The binder covers a mostly helical surface of a bacterial SCP-2 sterol transfer family protein, where leucines and valines lie among positively charged lysines and arginines. It is a 77-residue minibinder that meets this surface with its first two helices and the loop between them. All structures and outcomes here are computed, and none has been confirmed by experiment.

Target sequence: MSLKLFSEPWIKKLQQLWNEDPKMLKNLQKIDFYSYIGYGLKGEEHPRAFIYVDNGKVVEASEWDGEALNWDLRADRGSWENWLKEGFGLAHLGKAVTTGELVFVSGDYRQMVRNVRLSLPFLRHFELMAKIKTDYNV

Starting binder: MKKVSDKDIDELEDLFEKFLEKFEDDDSIEERINFVLEKFFKSQGSLRKNKKLFRILKKYIEEGDFEGVEKFLEEFL

In silico complex, binder last:
């Protein structure tokens, strides 16, 4: 069963996969990572979904409904589809942030790319998203 | 001169993860990896254009010779 990208069932599936992944938790708990992260499409006024991360674990995941965000990540529908189907590694991140293919409406990407305890989980959570059977027609 | 492929760069990600697991109690390894990441994001255009330079960097990282990595990056980037 395919889930619409950034829908409530989709983002709750990411929460499940994240919280079951020892590598995600190990890196983020080492730095006591706390954040509200939003996801969405370029050109839209608001993100579509968010997660609340407390001590590296996703403790809330839902459609966005006014929550303040530390990070607000936007890309075109096609970019999300390509990254999740083909892979999103260090090379892709390097290109995406310099070309603006991945837009940070909130959050300074330089803080993430300079800290391996953030950059490896950042790449990995795209890998977790890729495990979700996704309908990109959104 | 041949260009560095996306796969070549993504292999650095795997190496960093392996070093963090192997040396999980050594904060100096984390700091050294962070230095490489900083140089990568500041100079990736130059690194991508020079596969010979990238191979030398990767070899130092594979061997765990982070002193060699730092000297190399200071001299060539």
């Amino acid at each position: 069963m395919s889930l619409k990208l950034f829908s409530e069932p989709w983002i709750k599936k990411l929460q499940q996969l994240w919280n079951e992944d020892p590598k995600m938790l190990k890196n983020l708990q080492k730095i006591d990572f706390y954040s509200y992260i939003g996801y969405g499409l370029k050109g839209e006024e608001h993100p579509r979904a968010f997660i609340y991360v407390d001590n590296g674990k996703v403790v809330e995941a839902s459609e966005w409904d006014g929550e303040a965000l530390n990070w607000d990540l936007r890309a075109d529908r096609g970019s999300w589809e390509n990254w999740l189907k083909e892979g999103f590694g260090l090379a892709h991140l390097g290109k995406a942030v310099t070309t603006g293919e991945l837009v940070f409406v909130s959050g300074d990407y330089r803080q993430m790319v300079r800290n391996v305890r953030l950059s490896l989980p950042f790449l990995r959570h795209f890998e977790l998203m890729a495990k979700i059977k996704t309908d990109y027609n959104v | 001169m041949k260009k560095v492929s996306d796969k070549d760069i993504d292999e650095l990600e795997d190496l960093f993860e392996k070093f963090l697991e192997k040396f999980e109690d050594d904060d100096s390894i984390e700091e050294r990896i962070n230095f490489v990441l900083e140089k990568f994001f500041k100079s990736q255009g130059s690194l991508r254009k020079n596969k010979k330079l990238f191979r030398i960097l990767k070899k130092y990282i594979e061997e765990g010779d982070f002193e060699g990595v730092e000297k190399f990056l200071e001299e060539f980037l």

Each variant makes one or more swaps in the best design so far and is compared with it. Swaps always refer to binder residues.

## Position 13

What does E13Y do in helix 1? Computed binding goes down. The glutamate hydrogen-bonds to the backbone of target L90 and touches L123. Tyrosine lies against L90, S119, L120 and L123 and bonds to S119, but the L90 backbone bond disappears, as does one from binder D10 to target A91. The new contacts apparently do not repay these losses, so the starting design stays.

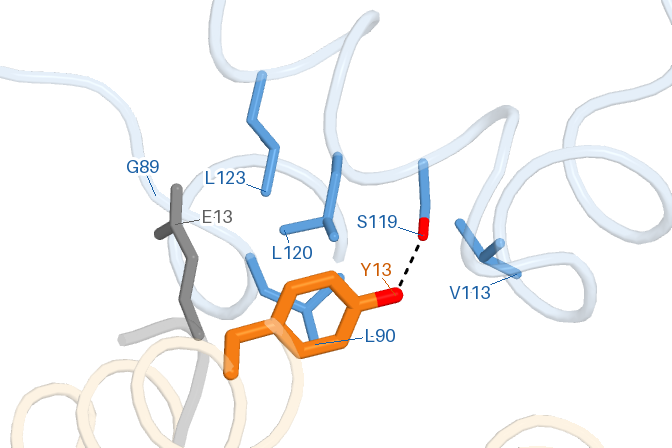
E13Y near target L90, S119, L120 and L123, with the old side chain gray, the new one orange and target residues blue. Dashes in these pictures mark polar contacts in a single prediction; the description keeps to bonds found in a majority of the models.

## Positions 20, 38 and 44

How do L20Y, E38G and Q44Y fare together? The variant ranks far worse and cannot be placed reliably on the target. Binder L20 had rested against target V116 and R117, Q44 had bonded to the backbone of G94, and E38 had only grazed R114. Crowding by the tyrosines or a helix loosened by glycine could be responsible.

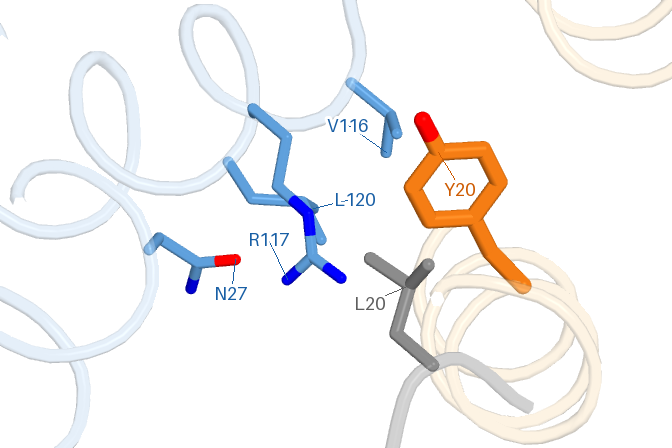
L20Y, overlaid on the earlier pose, near target V116, R117 and L120.

## Positions 21 and 37

What follows from E21M with L37V? Computed binding drops sharply, and the binder's position becomes uncertain. Binder E21 had hardly met target K23, whereas L37 in helix 2 had reached L90 and V116. Valine is shorter and less suited to helices, making it the likelier cause, though it is not tested alone.

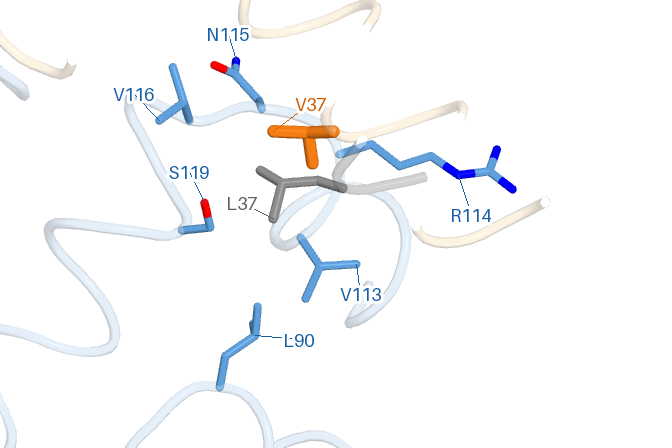
L37V near target L90, V113 and V116.

## Positions 24 and 48

What about E24D in the loop and R48Y in helix 2? The pair is expected to hurt. Aspartate keeps the salt bridge to target K26 and adds bridges to K30 and R117. Tyrosine removes a positive charge beside target K95 but gives up arginine's bond to the A91 backbone, and binder D10 and Q44 lose backbone bonds too. Those losses may outweigh the better charge pairing.

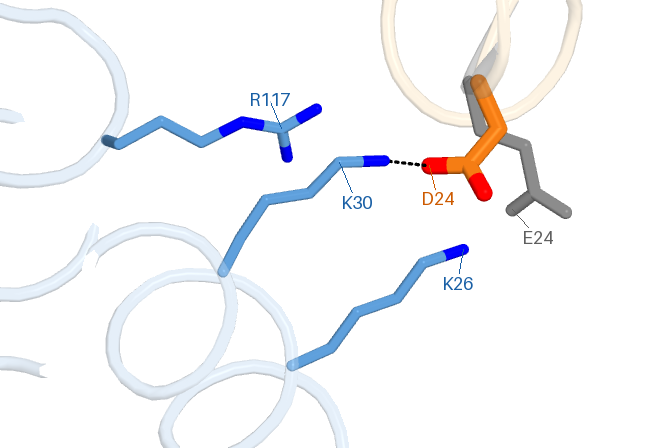
E24D with target K26, K30 and R117.

## Positions 13, 24 and 38

How does the complex respond to E13F, E24V and E38Y? This variant ranks better, and all three swaps are carried forward. F13 lies against target L90 and A91, while binder E17 takes over the bond to the L90 backbone. V24 trades the K26 salt bridge for nonpolar contact with target V116 and L120 and a backbone bond to R117. Y38 rests against target V113 and R114 and bonds to the latter, where glutamate scarcely reached.

The binder shifts, with F16 meeting target L90 and D6 leaving A91 and K95. Better cover of the nonpolar surface probably helps, but no single swap can take the credit.

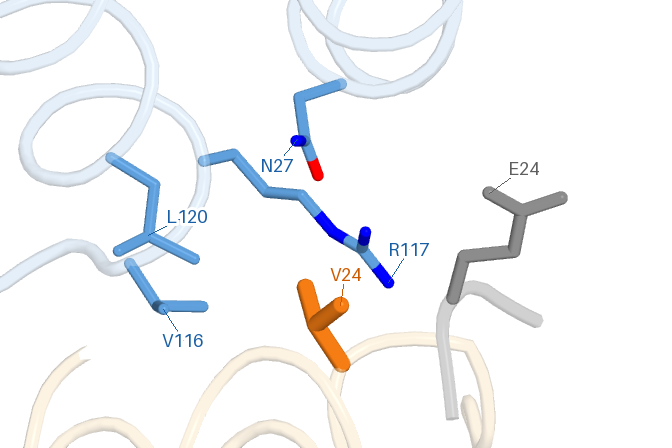
E24V near target V116, R117 and L120, with the old binder overlaid on the new pose.

## Positions 21 and 27

What happens with E21R and D27S? They are predicted to destabilize the complex. In the best design so far, E21 forms a salt bridge with target K23, and loop residue D27 with K30 and R117. Arginine only brushes target L120, and serine makes no lasting contact. Removing acids from this positive edge plausibly explains the decline.

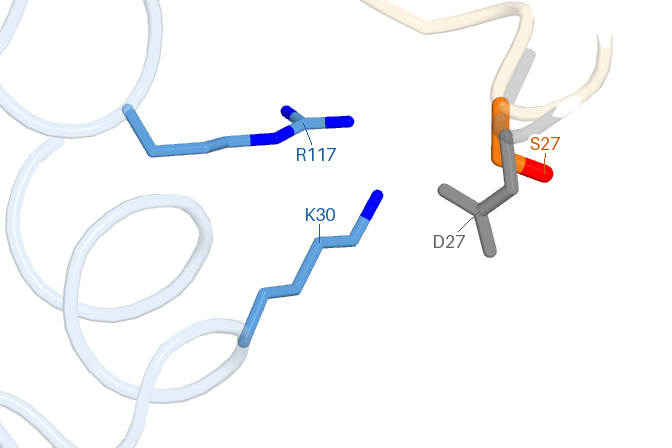
D27S beside target K30 and R117.

## Positions 30 and 38

How do E30D and Y38E compare in helix 2? The variant ranks worse. The shorter D30 keeps the salt bridge to target R117 but no longer lies against it. E38 touches target R114 without tyrosine's hydrogen bond or V113 contact, and binder F41 loses target L93 and Y109. Close side-chain contact seems to matter more here than negative charge.

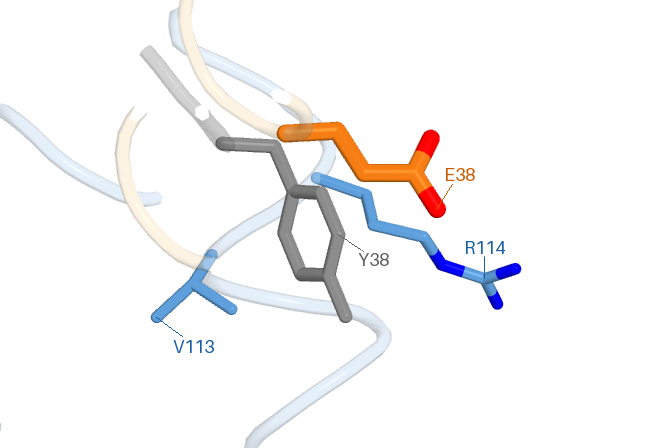
Y38E beside target V113 and R114.

## Positions 27, 41 and 48

What is the effect of D27N, F41G and R48N? Computed binding goes down steeply. Binder F41 had sat among target L90, L93, G94, Y109 and V113, and glycine leaves that site empty. N27 replaces salt bridges to target K30 and R117 with hydrogen bonds, while N48 no longer approaches K95. The missing ring is the likeliest cause, although the swaps are not separated.

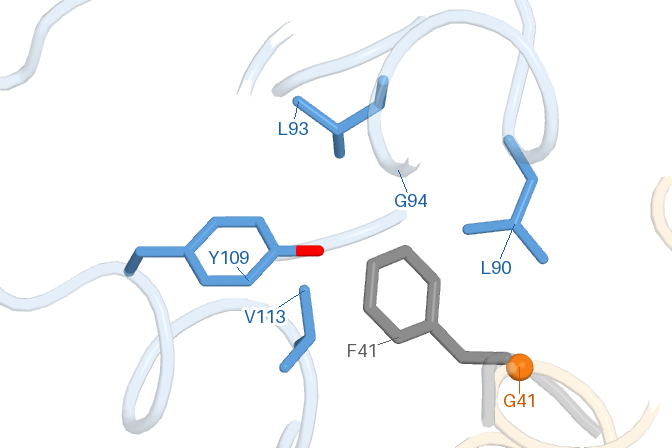
F41G among target L90, L93, G94, Y109 and V113.

## Positions 10, 17 and 20

What do D10Q, E17D and L20F do to helix 1? They are expected to hurt badly. Q10 exchanges a salt bridge with target K95 for a hydrogen bond to H92, and F20 makes firmer contact with V116. D17 loses glutamate's bond to the target L90 backbone and its contacts with L90 and L123, while binder F16 also leaves L90. Aspartate may simply be too short.

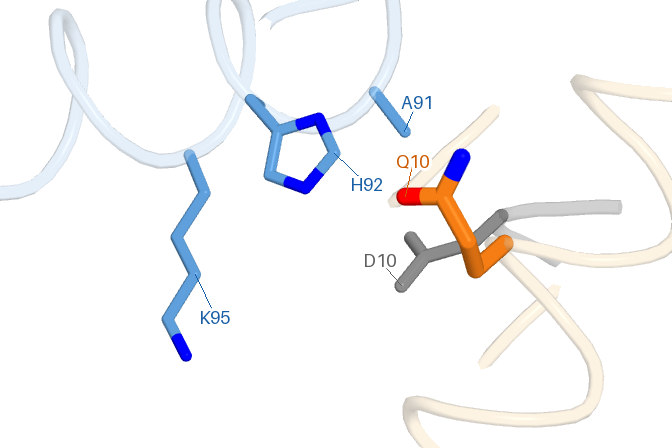
D10Q near target A91, H92 and K95.

## Position 30

What does E30I do alone? Computed binding goes up, and the swap is kept. Isoleucine gives up the salt bridge to target R117 but still lies against that residue. Binder L20 settles against target V116, and D25 gains contact with K26 and a backbone bond to K30. Arginine's long hydrocarbon stem can suit a nonpolar neighbor, and binder D27 remains available to pair with its charge.

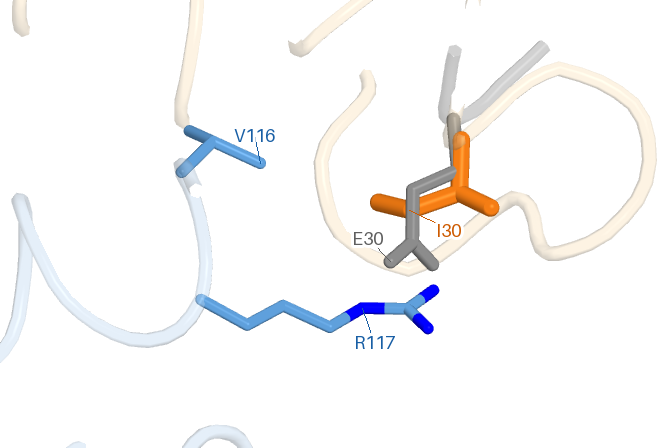
E30I beside target V116 and R117.

## Position 41

What difference does the added hydroxyl of F41Y make? It is predicted to destabilize the complex. Tyrosine keeps contact with target L90 but loses L93, G94, Y109 and V113, and binder Y38 loses its bond to target R114. The site seems too snug or too nonpolar for the hydroxyl.

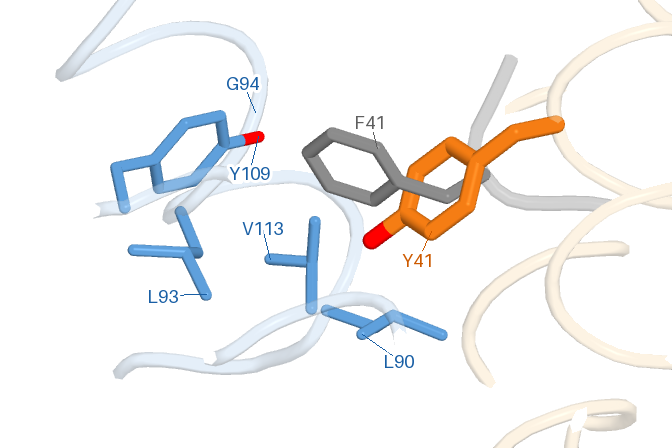
F41Y among target L90, L93, G94, Y109 and V113.

## Positions 1 and 45

What comes of M1S with G45P? The variant ranks far worse, with no dependable placement on the target. Neither original residue has a lasting target contact, so contacts do not explain this. Proline may bend or break helix 2 close to binder F41 and Q44.

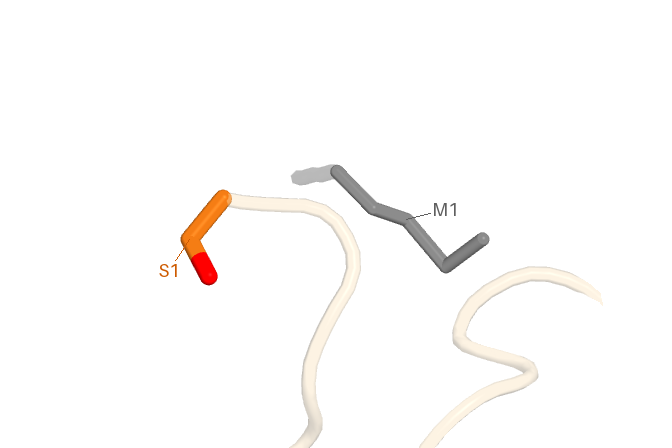
M1S, overlaid on the earlier pose, with no target residue close enough to draw.

## Positions 13, 27 and 41

How does F41Y fare alongside F13I and D27T? Computed binding falls a long way, and no clear arrangement of the complex emerges. The swaps replace the ring against target L90 and A91, the acid paired with R117, and the ring beside L93. F41Y alone costs less, suggesting that at least one companion adds to the damage.

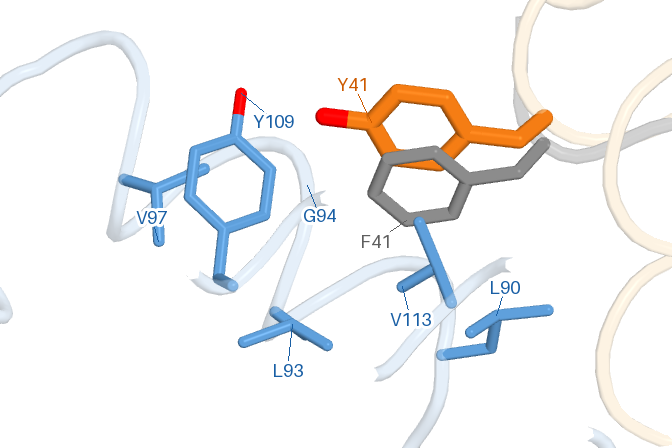
F41Y, overlaid on the earlier pose, near target L90, L93, Y109 and V113.

## Positions 13 and 37

What about F13Y with L37N? The pair is predicted to destabilize the complex greatly. Y13 meets target L90 and A91 as phenylalanine does, though binder E17 loses close contact with L90. Leucine had lain against target V113 and V116; asparagine still touches V116 and bonds to S119 and the V113 backbone. Burying a polar group may cost more than these bonds return.

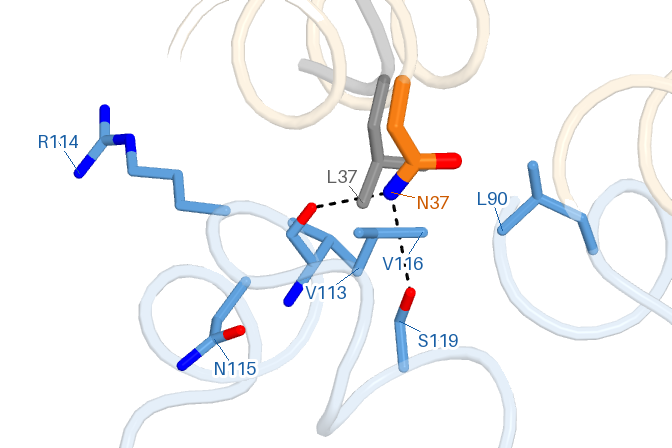
L37N near target V113, V116 and S119.

## Position 37

And L37N by itself? It ranks worse, though less severely than with F13Y. Asparagine makes the same hydrogen bonds, and binder D27 loses its salt bridge to target K30. In this design, leucine's nonpolar contact appears more valuable. The comparison also suggests that F13Y adds to the previous loss.

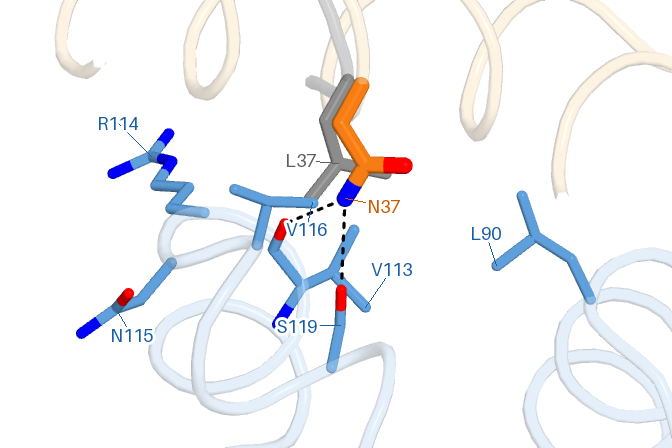
L37N alone, near target L90, V113, V116 and S119.

## Positions 10 and 13

What happens when D10T accompanies F13Y? The pair is expected to help, and both swaps enter the best design so far. T10 gives up the salt bridge to target K95 and only skims A91 and H92, while Y13 keeps the contacts with L90 and A91. The gains lie in helix 2, where binder L37 reaches target L90 and Q44 meets A91 and bonds to its backbone. A small reseating may explain this. Neither swap is isolated, and tyrosine's earlier showings suggest that its value depends on the rest of the binder.

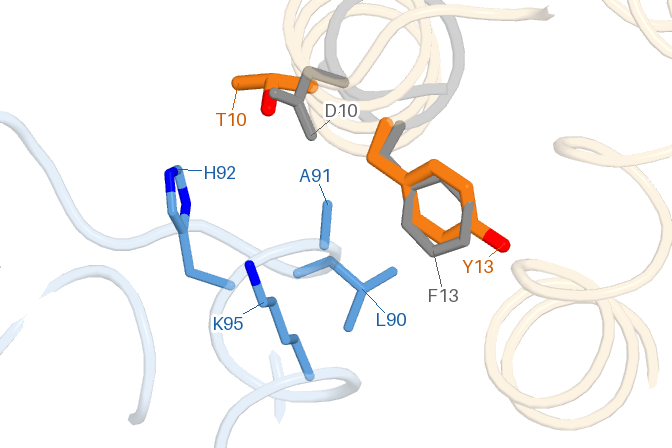
D10T and F13Y near target L90, A91, H92 and K95.

## Positions 33 and 37

How does L37N behave now, together with I33L? Computed binding is about unchanged, and neither swap is kept. L33 touches target V116 just as isoleucine does. N37 again bonds to target S119 and the V113 backbone but loses L90, while binder V24 gains contact with target R117 and Y38 with R110. These gains, or the earlier swaps, may offset asparagine's cost.

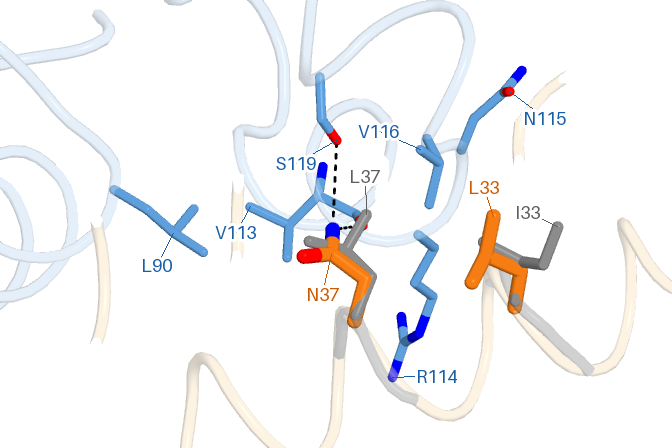
I33L and L37N near target L90, V113, V116 and S119.

## Positions 17 and 21

What do the rings of E17W and E21Y bring? The variant ranks worse. W17 spreads over target L90, S119, L120 and L123, and Y21 touches L120. However, the glutamates' bond to the L90 backbone and salt bridge to K23 are gone. Binder V24 also leaves target V116, L37 leaves L90, and Q44 loses its A91 bond. The added bulk may disturb the fit.

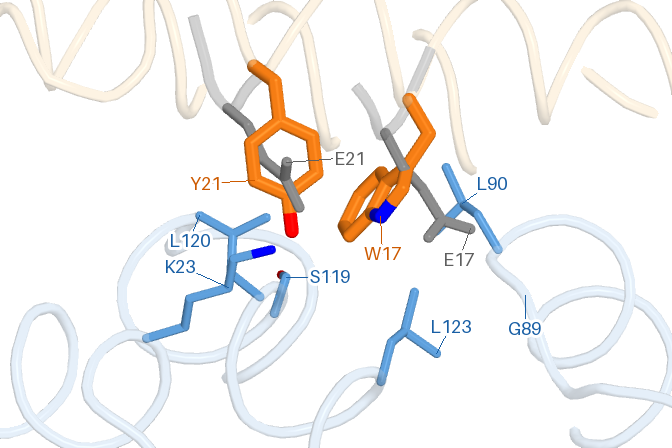
E17W and E21Y near target K23, L90, L120 and L123.

## Positions 3, 6 and 59

What do K3P, D6E and K59S change? The variant ranks about the same and is not kept. Position 3 near the chain's start and position 59 in helix 3 have no lasting target contact before or after. The longer E6 just grazes target K95. All three seem too peripheral to matter much.

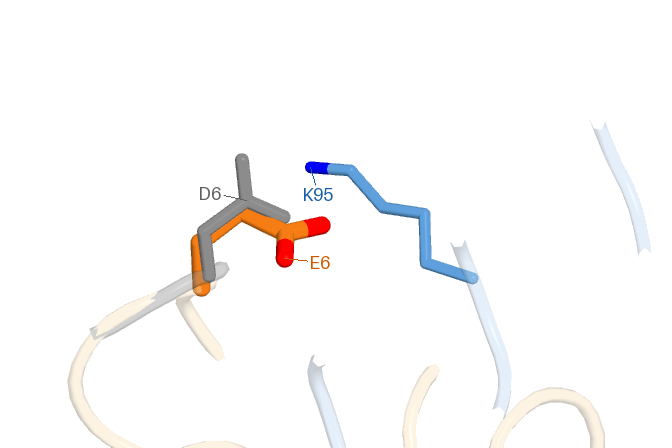
D6E near target K95.

## What the target wants

The best design overall carries D10T, E13Y, E24V, E30I and E38Y. It ranks far better than the start, and its interface is predicted with confidence.

Final binder: MKKVSDKDITELYDLFEKFLEKFVDDDSIIERINFVLYKFFKSQGSLRKNKKLFRILKKYIEEGDFEGVEKFLEEFL

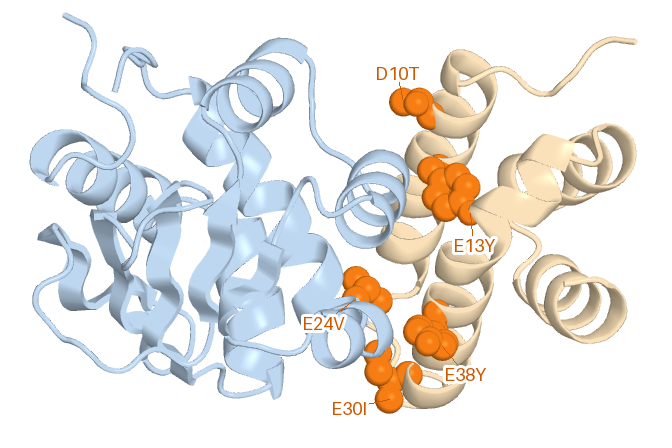
The final complex, with the target pale blue, the binder pale orange and side chains that differ from the start as orange spheres.

The predictions favor a nonpolar center over target L90, V113 and V116. Binder position 41 wants phenylalanine, and position 37 is best served by leucine, with asparagine tolerated in only one setting. Rings at binder 13 and 16 cover target L90, while aliphatic side chains at 20, 24 and 33 surround V116. Isoleucine at 30 is preferred to glutamate against target R117, and tyrosine at 38 appears well suited to V113 and R114.

Around that center, the predictions favor keeping the backbone hydrogen bonds from binder E17, N34 and Q44 to target L90, V116 and A91. Acids at binder 21, 25 and 27 complement target K23, K26, K30 and R117. Avoid glycine or tyrosine at binder 41, and be wary of proline within helix 2, of shortening or enlarging E17, and of adding salt bridges or bulk at the expense of a close fit.